Designing a minibinder against a Xanthomonadaceae zinc-finger protein

The target is a transcription factor zinc-finger domain-containing protein from Xanthomonadaceae.

Target sequence: MLCPKCGAPMERVAHVNGHADRCTRCRGLWFEMLEHERLKDDAETIDTGDAEVGAEYNHVDRIKCPSCPQSPLIRMVDPQQPHIWFESCKRCYGRFYDAGEFRDYAEHTFAEFFRDLDAPQRD

Starting binder, the first template: GYKIDKEQIKLALKYRKKRKDFIKLAFDILGINEDNVDLLADDEATNKVVKQAMKKFPGLSDEHREQLEHDMKMDLRYVKHALLEKIKKRNQ

Structure prediction before any mutation:
């Protein structure tokens, strides 16, 4: 599997809850559908890349799914953290995060989950 | 650097407020029950639901339409997963 942004080989990162593929150069991450949710608690051990390097790749667009022939990735936002972008496959719904973005995604989603549990009586 | 697409963010937030209505619409159109939860991940079936739901979001660029439709289909796939987990727990 080749990285959809820089073309370098990707390495499999396996954990008890699932697996991801990580680019050996830019260290961006590819998740098959739903694996990003299963691995969210392991983000610090999976997303080991430099966020400044990841940010340099944010401008790279019009990329193709590393698993599905000729399938484009669609640039998506997380509306809870609108500075976090990911690329998602039209066919398989896998996701690509630039280095550092998955750590940020996982941290924000966690905080909002606990806030929702604690705040029902405010308004 | 990455240019923030403020219109995509507004659209995603508008849809998020209507997400429950969209899921209800999917259940109504597809007749979802324990025997057919796989329809929530079927492209032909979900395209019918999404086409109906998109009537509430007129005037989108092709890019913003594609992004919203993808969000909608992703949510239906998450609902399928959650239902399958509930069914598995009941059968244990």
């Amino acid at each position: 599997m080749l990285c959809p942004k820089c073309g370098a080989p990707m390495e499999r990162v396996a954990h008890v809850n699932g697996h991801a593929d990580r680019c050996t150069r830019c260290r961006g991450l590819w998740f098959e559908m739903l694996e990003h949710e299963r691995l969210k608690d392991d983000a610090e051990t999976i997303d080991t890349g430099d966020a400044e390097v990841g940010a340099e790749y944010n401008h790279v667009d019009r990329i193709k799914c590393p698993s599905c022939p000729q399938s484009p990735l669609i640039r998506m936002v997380d509306p809870q953290q609108p500075h976090i972008w990911f690329e998602s496959c039209k066919r398989c719904y896998g996701r690509f995060y630039d280095a550092g973005e998955f750590r940020d995604y996982a941290e924000h989603t966690f905080a909002e989950f606990f806030r929702d549990l604690d705040a029902p009586q405010r308004d | 650097g990455y240019k923030i697409d403020k219109e995509q963010i507004k659209l995603a937030l508008k849809y998020r407020k209507k997400r429950k209505d969209f899921i209800k619409l999917a259940f109504d159109i597809l007749g979802i029950n324990e025997d057919n939860v796989d329809l929530l991940a079927d492209d032909e079936a979900t395209n019918k639901v999404v086409k109906q739901a998109m009537k509430k979001f007129p005037g989108l660029s092709d890019e913003h339409r594609e992004q919203l439709e993808h969000d909608m289909k992703m949510d239906l796939r998450y609902v399928k997963h959650a239902l399958l987990e509930k069914i598995k727990k009941r059968n244990q």

Every structure and outcome here reflects a computer prediction of the interface, and none is a laboratory measurement.

1. What does A12E do in the binder's first helix? Result: The candidate is predicted to bind worse. In the template, the small A12 rests against target P79, whereas with glutamate the binder cannot be placed reliably. A longer, charged side chain probably suits this nonpolar contact poorly. The template stays as it is.

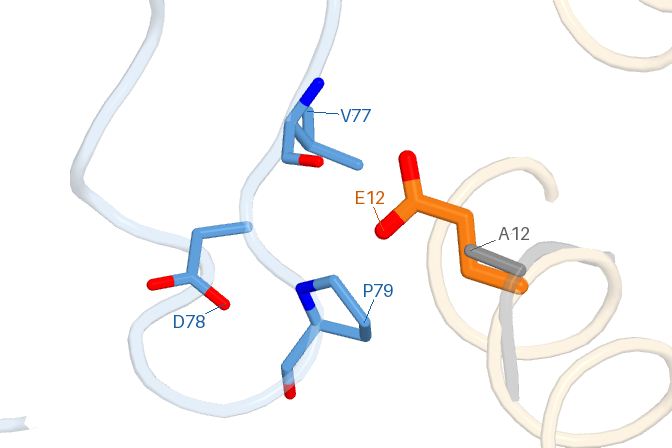
Binder A12E near target V77, D78 and P79, with the old side chain gray, the new one orange and target residues blue. Only one of the repeated predictions is pictured each time, with dashes for its possible hydrogen bonds; the text counts only contacts that most of the models share.

2. How does R16T + H70N + M74Y + H81Q affect binding? Result: Predicted affinity decreases, and the set is dropped. In the template, R16 meets target Q80, M74 meets target Y93, and H81 meets target L34. Binder H70 nestles among target I74, M76, S88 and Y93, hydrogen bonding to S88. The candidate has no dependable placement, and no single replacement can be blamed.

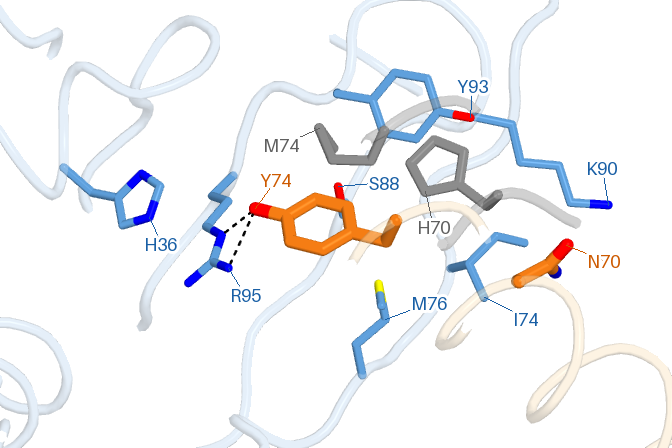
Binder H70N + M74Y near target I74, M76, S88 and Y93.

3. What follows from E34D, in a binder loop? Result: This replacement is predicted to boost binding greatly, and the candidate becomes the template. Aspartate keeps the negative charge on a shorter side chain. Neither residue makes lasting contact with the target, so the contacts do not explain the gain.

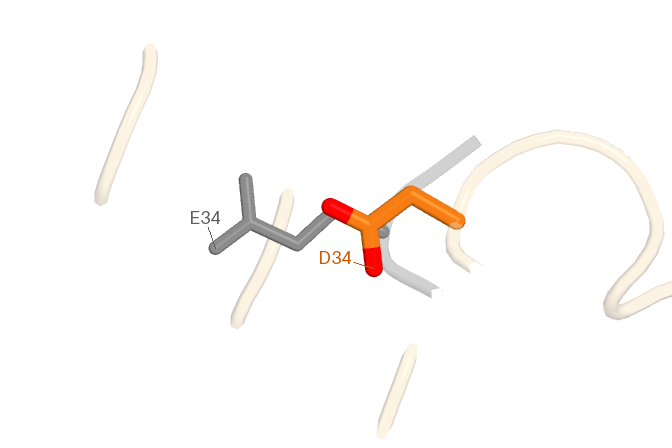
Binder E34D, with no target residue near enough to be drawn.

4. What happens with H70Y, in the binder's fourth helix? Result: Predicted affinity decreases sharply, so H70 stays. Like histidine, tyrosine touches target I74, M76, S88, K90 and Y93 and hydrogen bonds to S88. However, the binder shifts: its Y2 and Y78 lose their hydrogen bonds to target W85 and R95, respectively, and its D71 leaves target M76. The larger ring may fit only at the expense of contacts elsewhere.

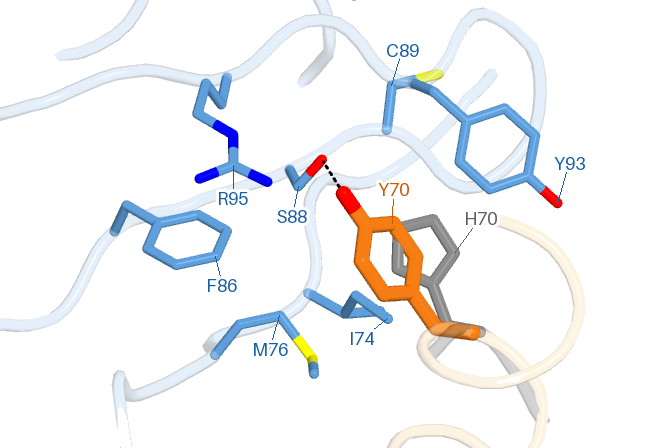
Binder H70Y among target I74, M76, S88 and Y93.

5. How does M74S fare, one turn along the same helix? Result: It is predicted to be highly damaging and is not kept. The template's M74 lies against the rings of target F86 and Y93, while the serine candidate has no clear binding position. Flexible, nonpolar methionine suits aromatic surfaces, and serine is probably too short and polar to fill its place.

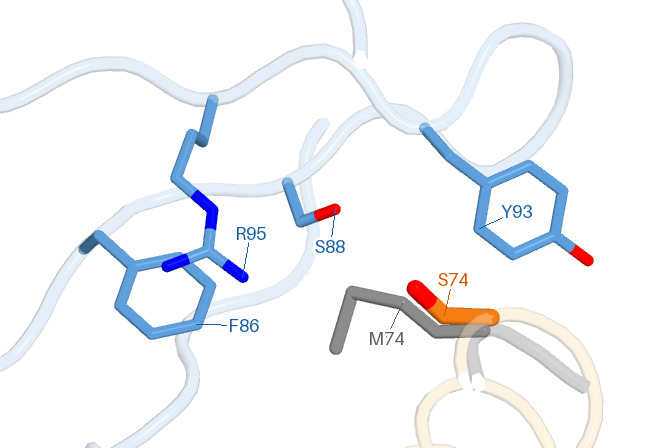
Binder M74S near target F86, S88, Y93 and R95.

6. What is the effect of Y2L + R16Y + H70I + Y78Q? Result: The candidate is predicted to bind far worse and is set aside. The template's Y2 touches target N58 and W85, its R16 target P79 and Q80, and its Y78 target L34. Binder Y2, H70 and Y78 also hydrogen bond to target W85, S88 and R95, respectively. Leucine and isoleucine side chains cannot form such bonds, but the new arrangement is uncertain and the individual effects are inseparable.

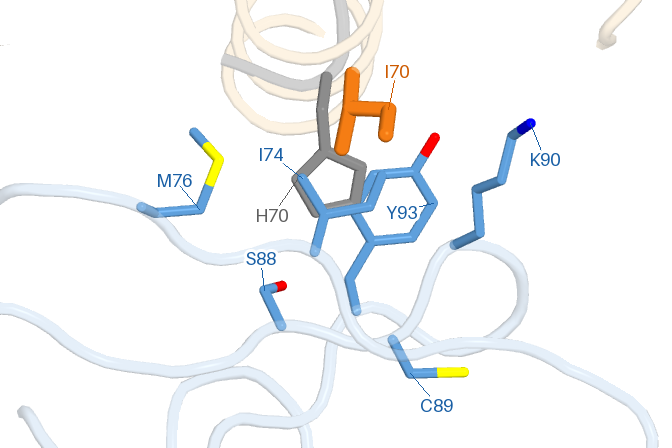
Binder H70I near target I74, M76, S88 and Y93.

7. What does H70K do to the interface? Result: The predicted effect is strongly negative, and the template is unchanged. Histidine sits in the site around target S88, but with lysine no reliable complex emerges. Lysine lacks a ring and would bring positive charge near target K90. Taken with H70Y, this suggests that the site prefers a compact ring able to hydrogen bond.

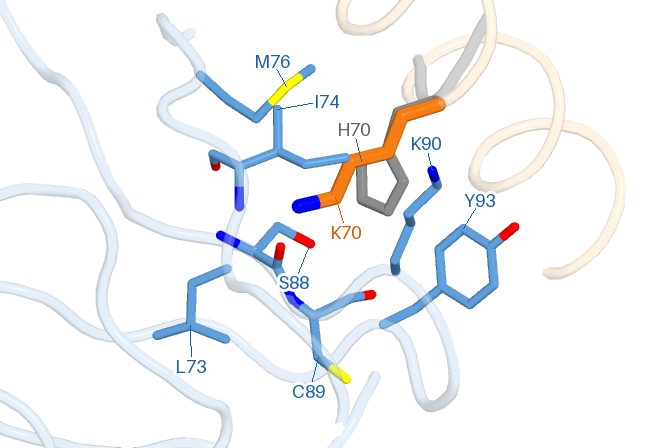
Binder H70K near target I74, M76, S88, K90 and Y93.

8. How does the fourth helix respond to K73R? Result: Predicted affinity increases, and R73 joins the template. Both side chains lie against target Y93. Nearby, binder R77 gains a hydrogen bond to that tyrosine, while binder Y2 loses its bond to target W85. Arginine's flat, charged tip may suit the aromatic ring and help arrange the neighboring contact.

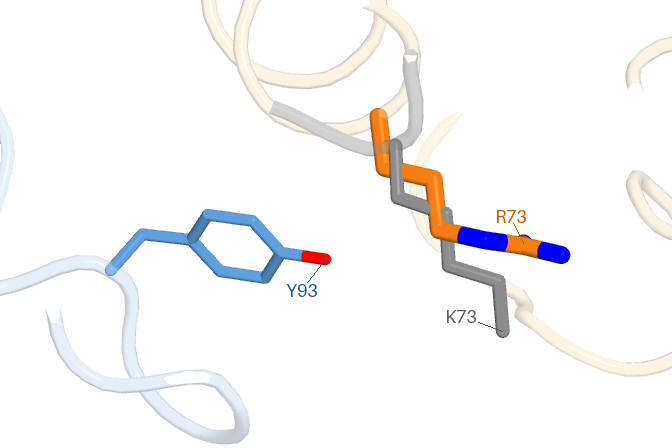
Binder K73R beside target Y93.

9. What comes of R77K, a turn further on? Result: It is predicted to diminish binding greatly, so R77 remains. Lysine still touches target M33 and Y93, but the hydrogen bond to Y93 disappears. Since the charge is unchanged, arginine's reach and bonding geometry are probably what matter.

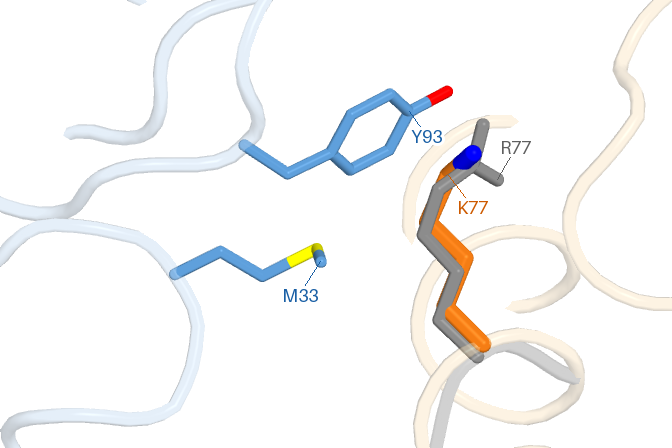
Binder R77K beside target M33 and Y93.

10. What does Y2E change near the binder's N-terminus? Result: The candidate is predicted to bind worse, and the template keeps Y2. Tyrosine rests against target N58 and W85, whereas glutamate finds no steady partner. The loss of a broad aromatic surface is a plausible cause.

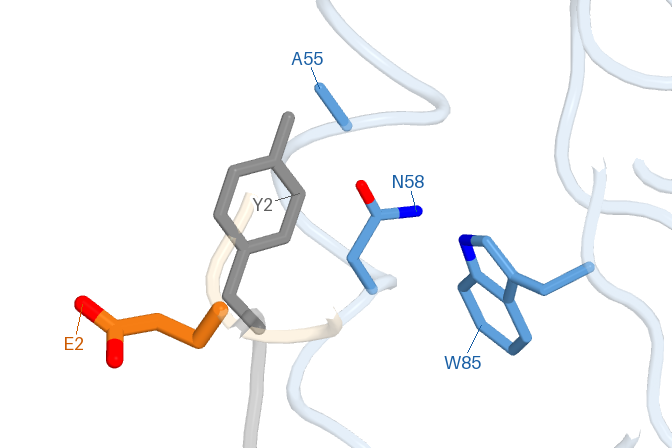
Binder Y2E near target A55, N58 and W85.

11. How does Q8Y fare in the first helix? Result: The predicted effect is negative, so Q8 stays. Tyrosine preserves the contact with target V77 but loses glutamine's hydrogen bond to the backbone of target R75. The binder shifts, bringing its I9 against target P79, its H81 against target M33, and its R16 into a salt bridge with target D78. Binder R77 also loses its bond to target Y93. The new contacts apparently do not repay the lost hydrogen bonds.

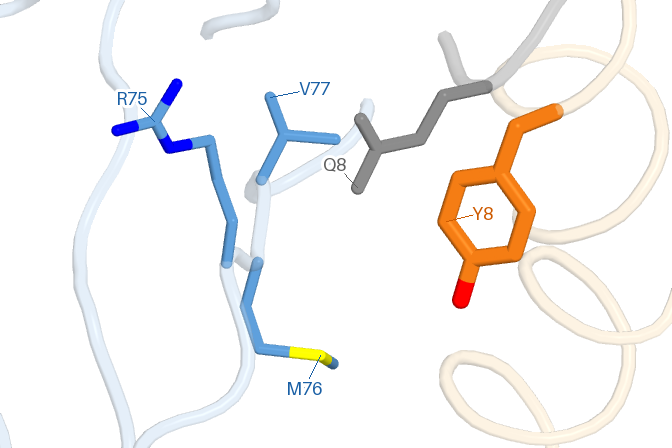
Binder Q8Y beside target R75, M76 and V77.

12. What follows from D71F, in the fourth helix? Result: It is predicted to be tolerated, with binding about the same, and the template is unchanged. Aspartate touches target M76, and phenylalanine reaches target P79 as well. Binder Y78 gains contact with target H36, while binder I9 leaves target V77. Extra nonpolar surface here seems to bring no net benefit.

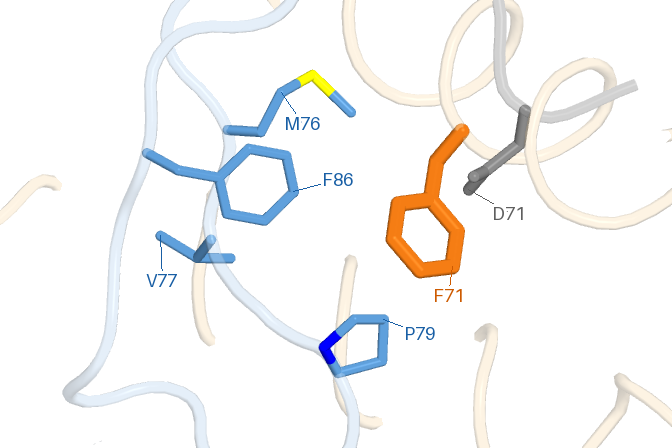
Binder D71F near target M76, V77, P79 and F86.

13. What is the effect of E66R, earlier in that helix? Result: Predicted affinity decreases steeply, and E66 is retained. The glutamate lies against target I74 and forms a salt bridge with target K90. With arginine, the binder's position becomes uncertain. Reversing the charge probably turns an attraction into a repulsion.

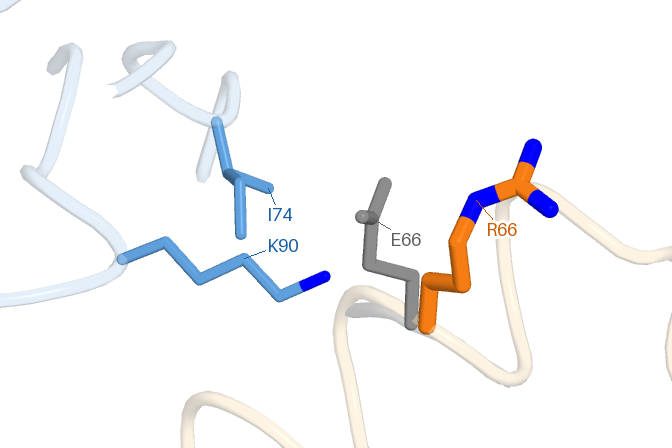
Binder E66R near target I74 and K90.

14. How does V37P + G59N + D71T + K86E affect binding? Result: The combination is predicted to be advantageous and becomes the template. Binder positions 37 (second helix), 59 (a loop) and 86 (fourth helix) have no lasting target contact before or after. Binder D71 rests on target M76, whereas T71 only grazes target M76 and P79, and binder I9 loses touch with target V77. These contacts do not account for the gain, and no one replacement can take the credit.

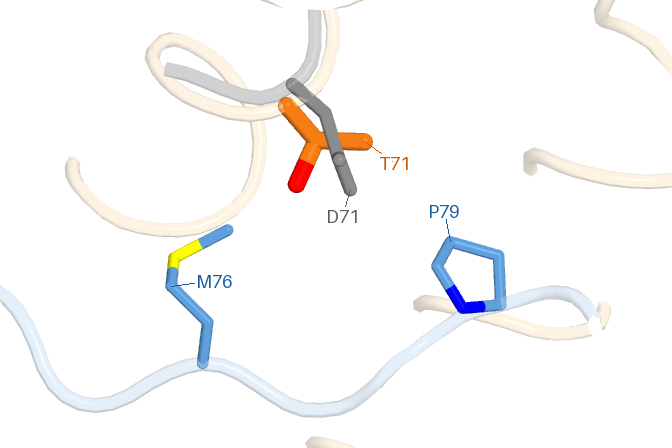
Binder D71T near target M76 and P79.

15. What happens with K6M + I9V + R77Q + Y78L? Result: The set is predicted to diminish binding and is not adopted. Binder position 6 trades a glancing contact with target Q121 for packing against target L117, and V9 still meets target P82. Binder Q77 keeps target M33 but loses target Y93 altogether, while binder L78 keeps target L34 but loses the hydrogen bond to target R95. The lost polar interactions may outweigh the added packing, though their effect is not isolated.

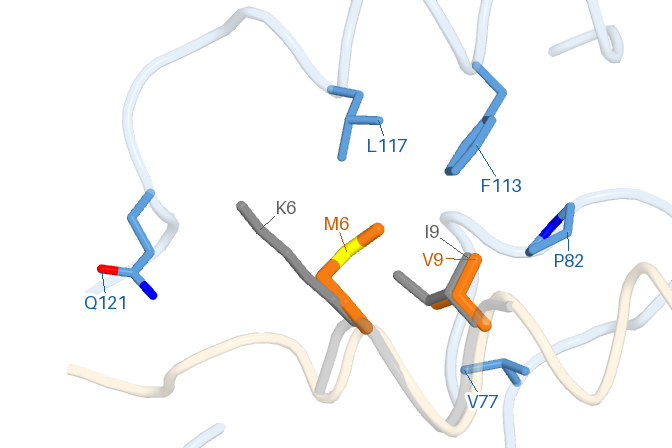
Binder K6M + I9V near target V77, P82, L117 and Q121.

16. What does A12V do in the first helix? Result: Predicted affinity is about the same, and the template keeps A12. Valine adds target V77 to the existing contact with target P79, but binder R16 stops packing against target P79 and Q80. The gain and loss may cancel. Together with A12E, this suggests a preference for small, nonpolar side chains.

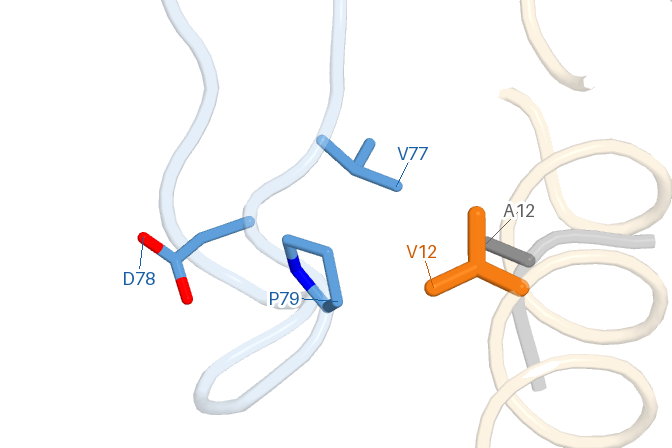
Binder A12V near target V77, D78 and P79.

17. What comes of L13W + R16W + Y78F + H81F? Result: The candidate is predicted to bind far worse and is dropped. The packing partners persist: binder W13 meets target P82, binder W16 meets target P79 and Q80, and both phenylalanines meet target L34. However, hydrogen bonds vanish from binder position 16 to the target P79 backbone, from position 78 to target R95, and from binder R77 to target Y93. Aromatic packing seems a poor substitute for them, although the replacements cannot be judged separately.

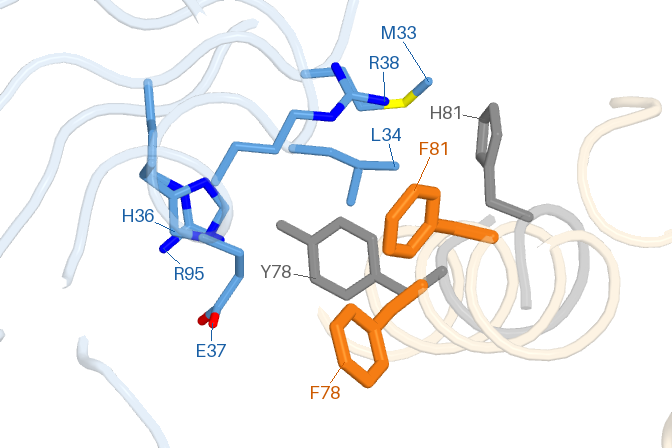
Binder Y78F + H81F near target M33, L34, H36 and R95.

18. How does Y2T + I9G + D43H + Y78H fare? Result: It is predicted to be very damaging, and the template stands. Binder T2 keeps target N58 but loses target H59, and binder G9 merely brushes target V77 and P82, where isoleucine sat against P82. Binder H43, in the third helix, loses a faint contact with target Y93, while binder H78 keeps target L34 without bonding to target R95. Binder Q8 and R16 also lose their bonds to the target backbone, and binder L13 leaves target P82. Glycine may loosen the first helix, but any of the replacements could contribute.

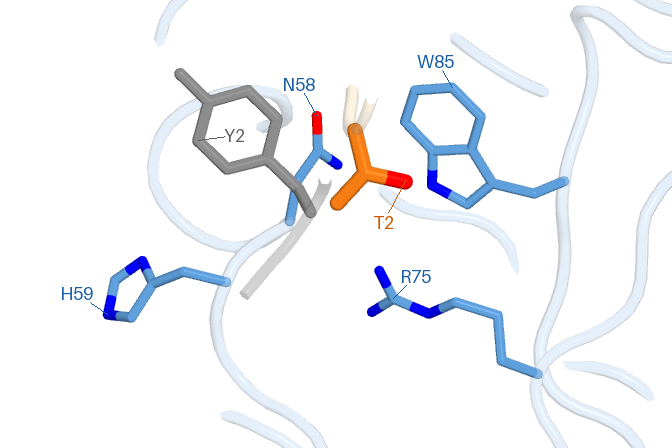
Binder Y2T near target N58, H59, R75 and W85.

The best design overall is candidate 14, which carries E34D + V37P + G59N + D71T + K73R + K86E. It is predicted to bind far better than the starting binder, and its interface is modelled with confidence.

Final sequence: GYKIDKEQIKLALKYRKKRKDFIKLAFDILGINDDNPDLLADDEATNKVVKQAMKKFPNLSDEHREQLEHTMRMDLRYVKHALLEEIKKRNQ

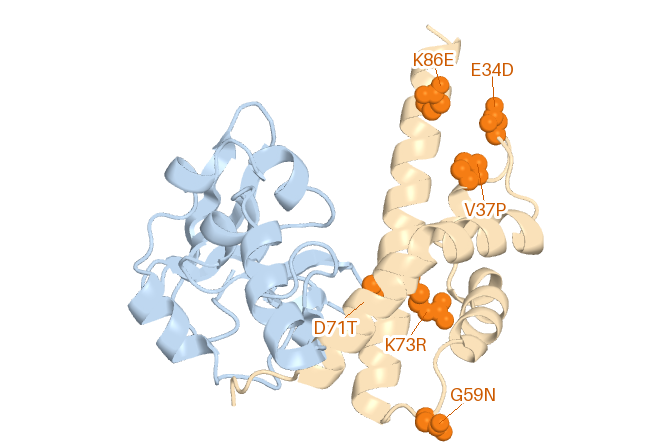
The whole final complex, with the target pale blue, the binder pale orange and side chains that differ from the start as orange spheres.

The predictions favor an interface built around the binder's fourth helix. Single replacements support an acidic E66 facing target K90, a compact H70 bonding to target S88, a nonpolar M74 against target Y93, and arginines at 73 and 77 beside that same tyrosine. Binder Y78 and H81 cover target L34, and Y78 bonds to target R95. Both seem worth keeping, though they are changed only in combinations.

Elsewhere, the predictions favor aromatic Y2 near target N58, Q8 bonding to the target R75 backbone, and a small nonpolar residue at binder position 12 against target P79. Binder Q67 also bonds to the target R75 backbone, while binder I9, L13 and R16 line the target loop from P79 to P82. Binder position 71 accepts varied side chains, and changes away from the interface can help, as E34D shows.

The predictions argue against reversing the charge at binder position 66, placing glutamate at 2 or 12, replacing H70, shrinking M74 to serine, or giving up hydrogen bonds for extra packing.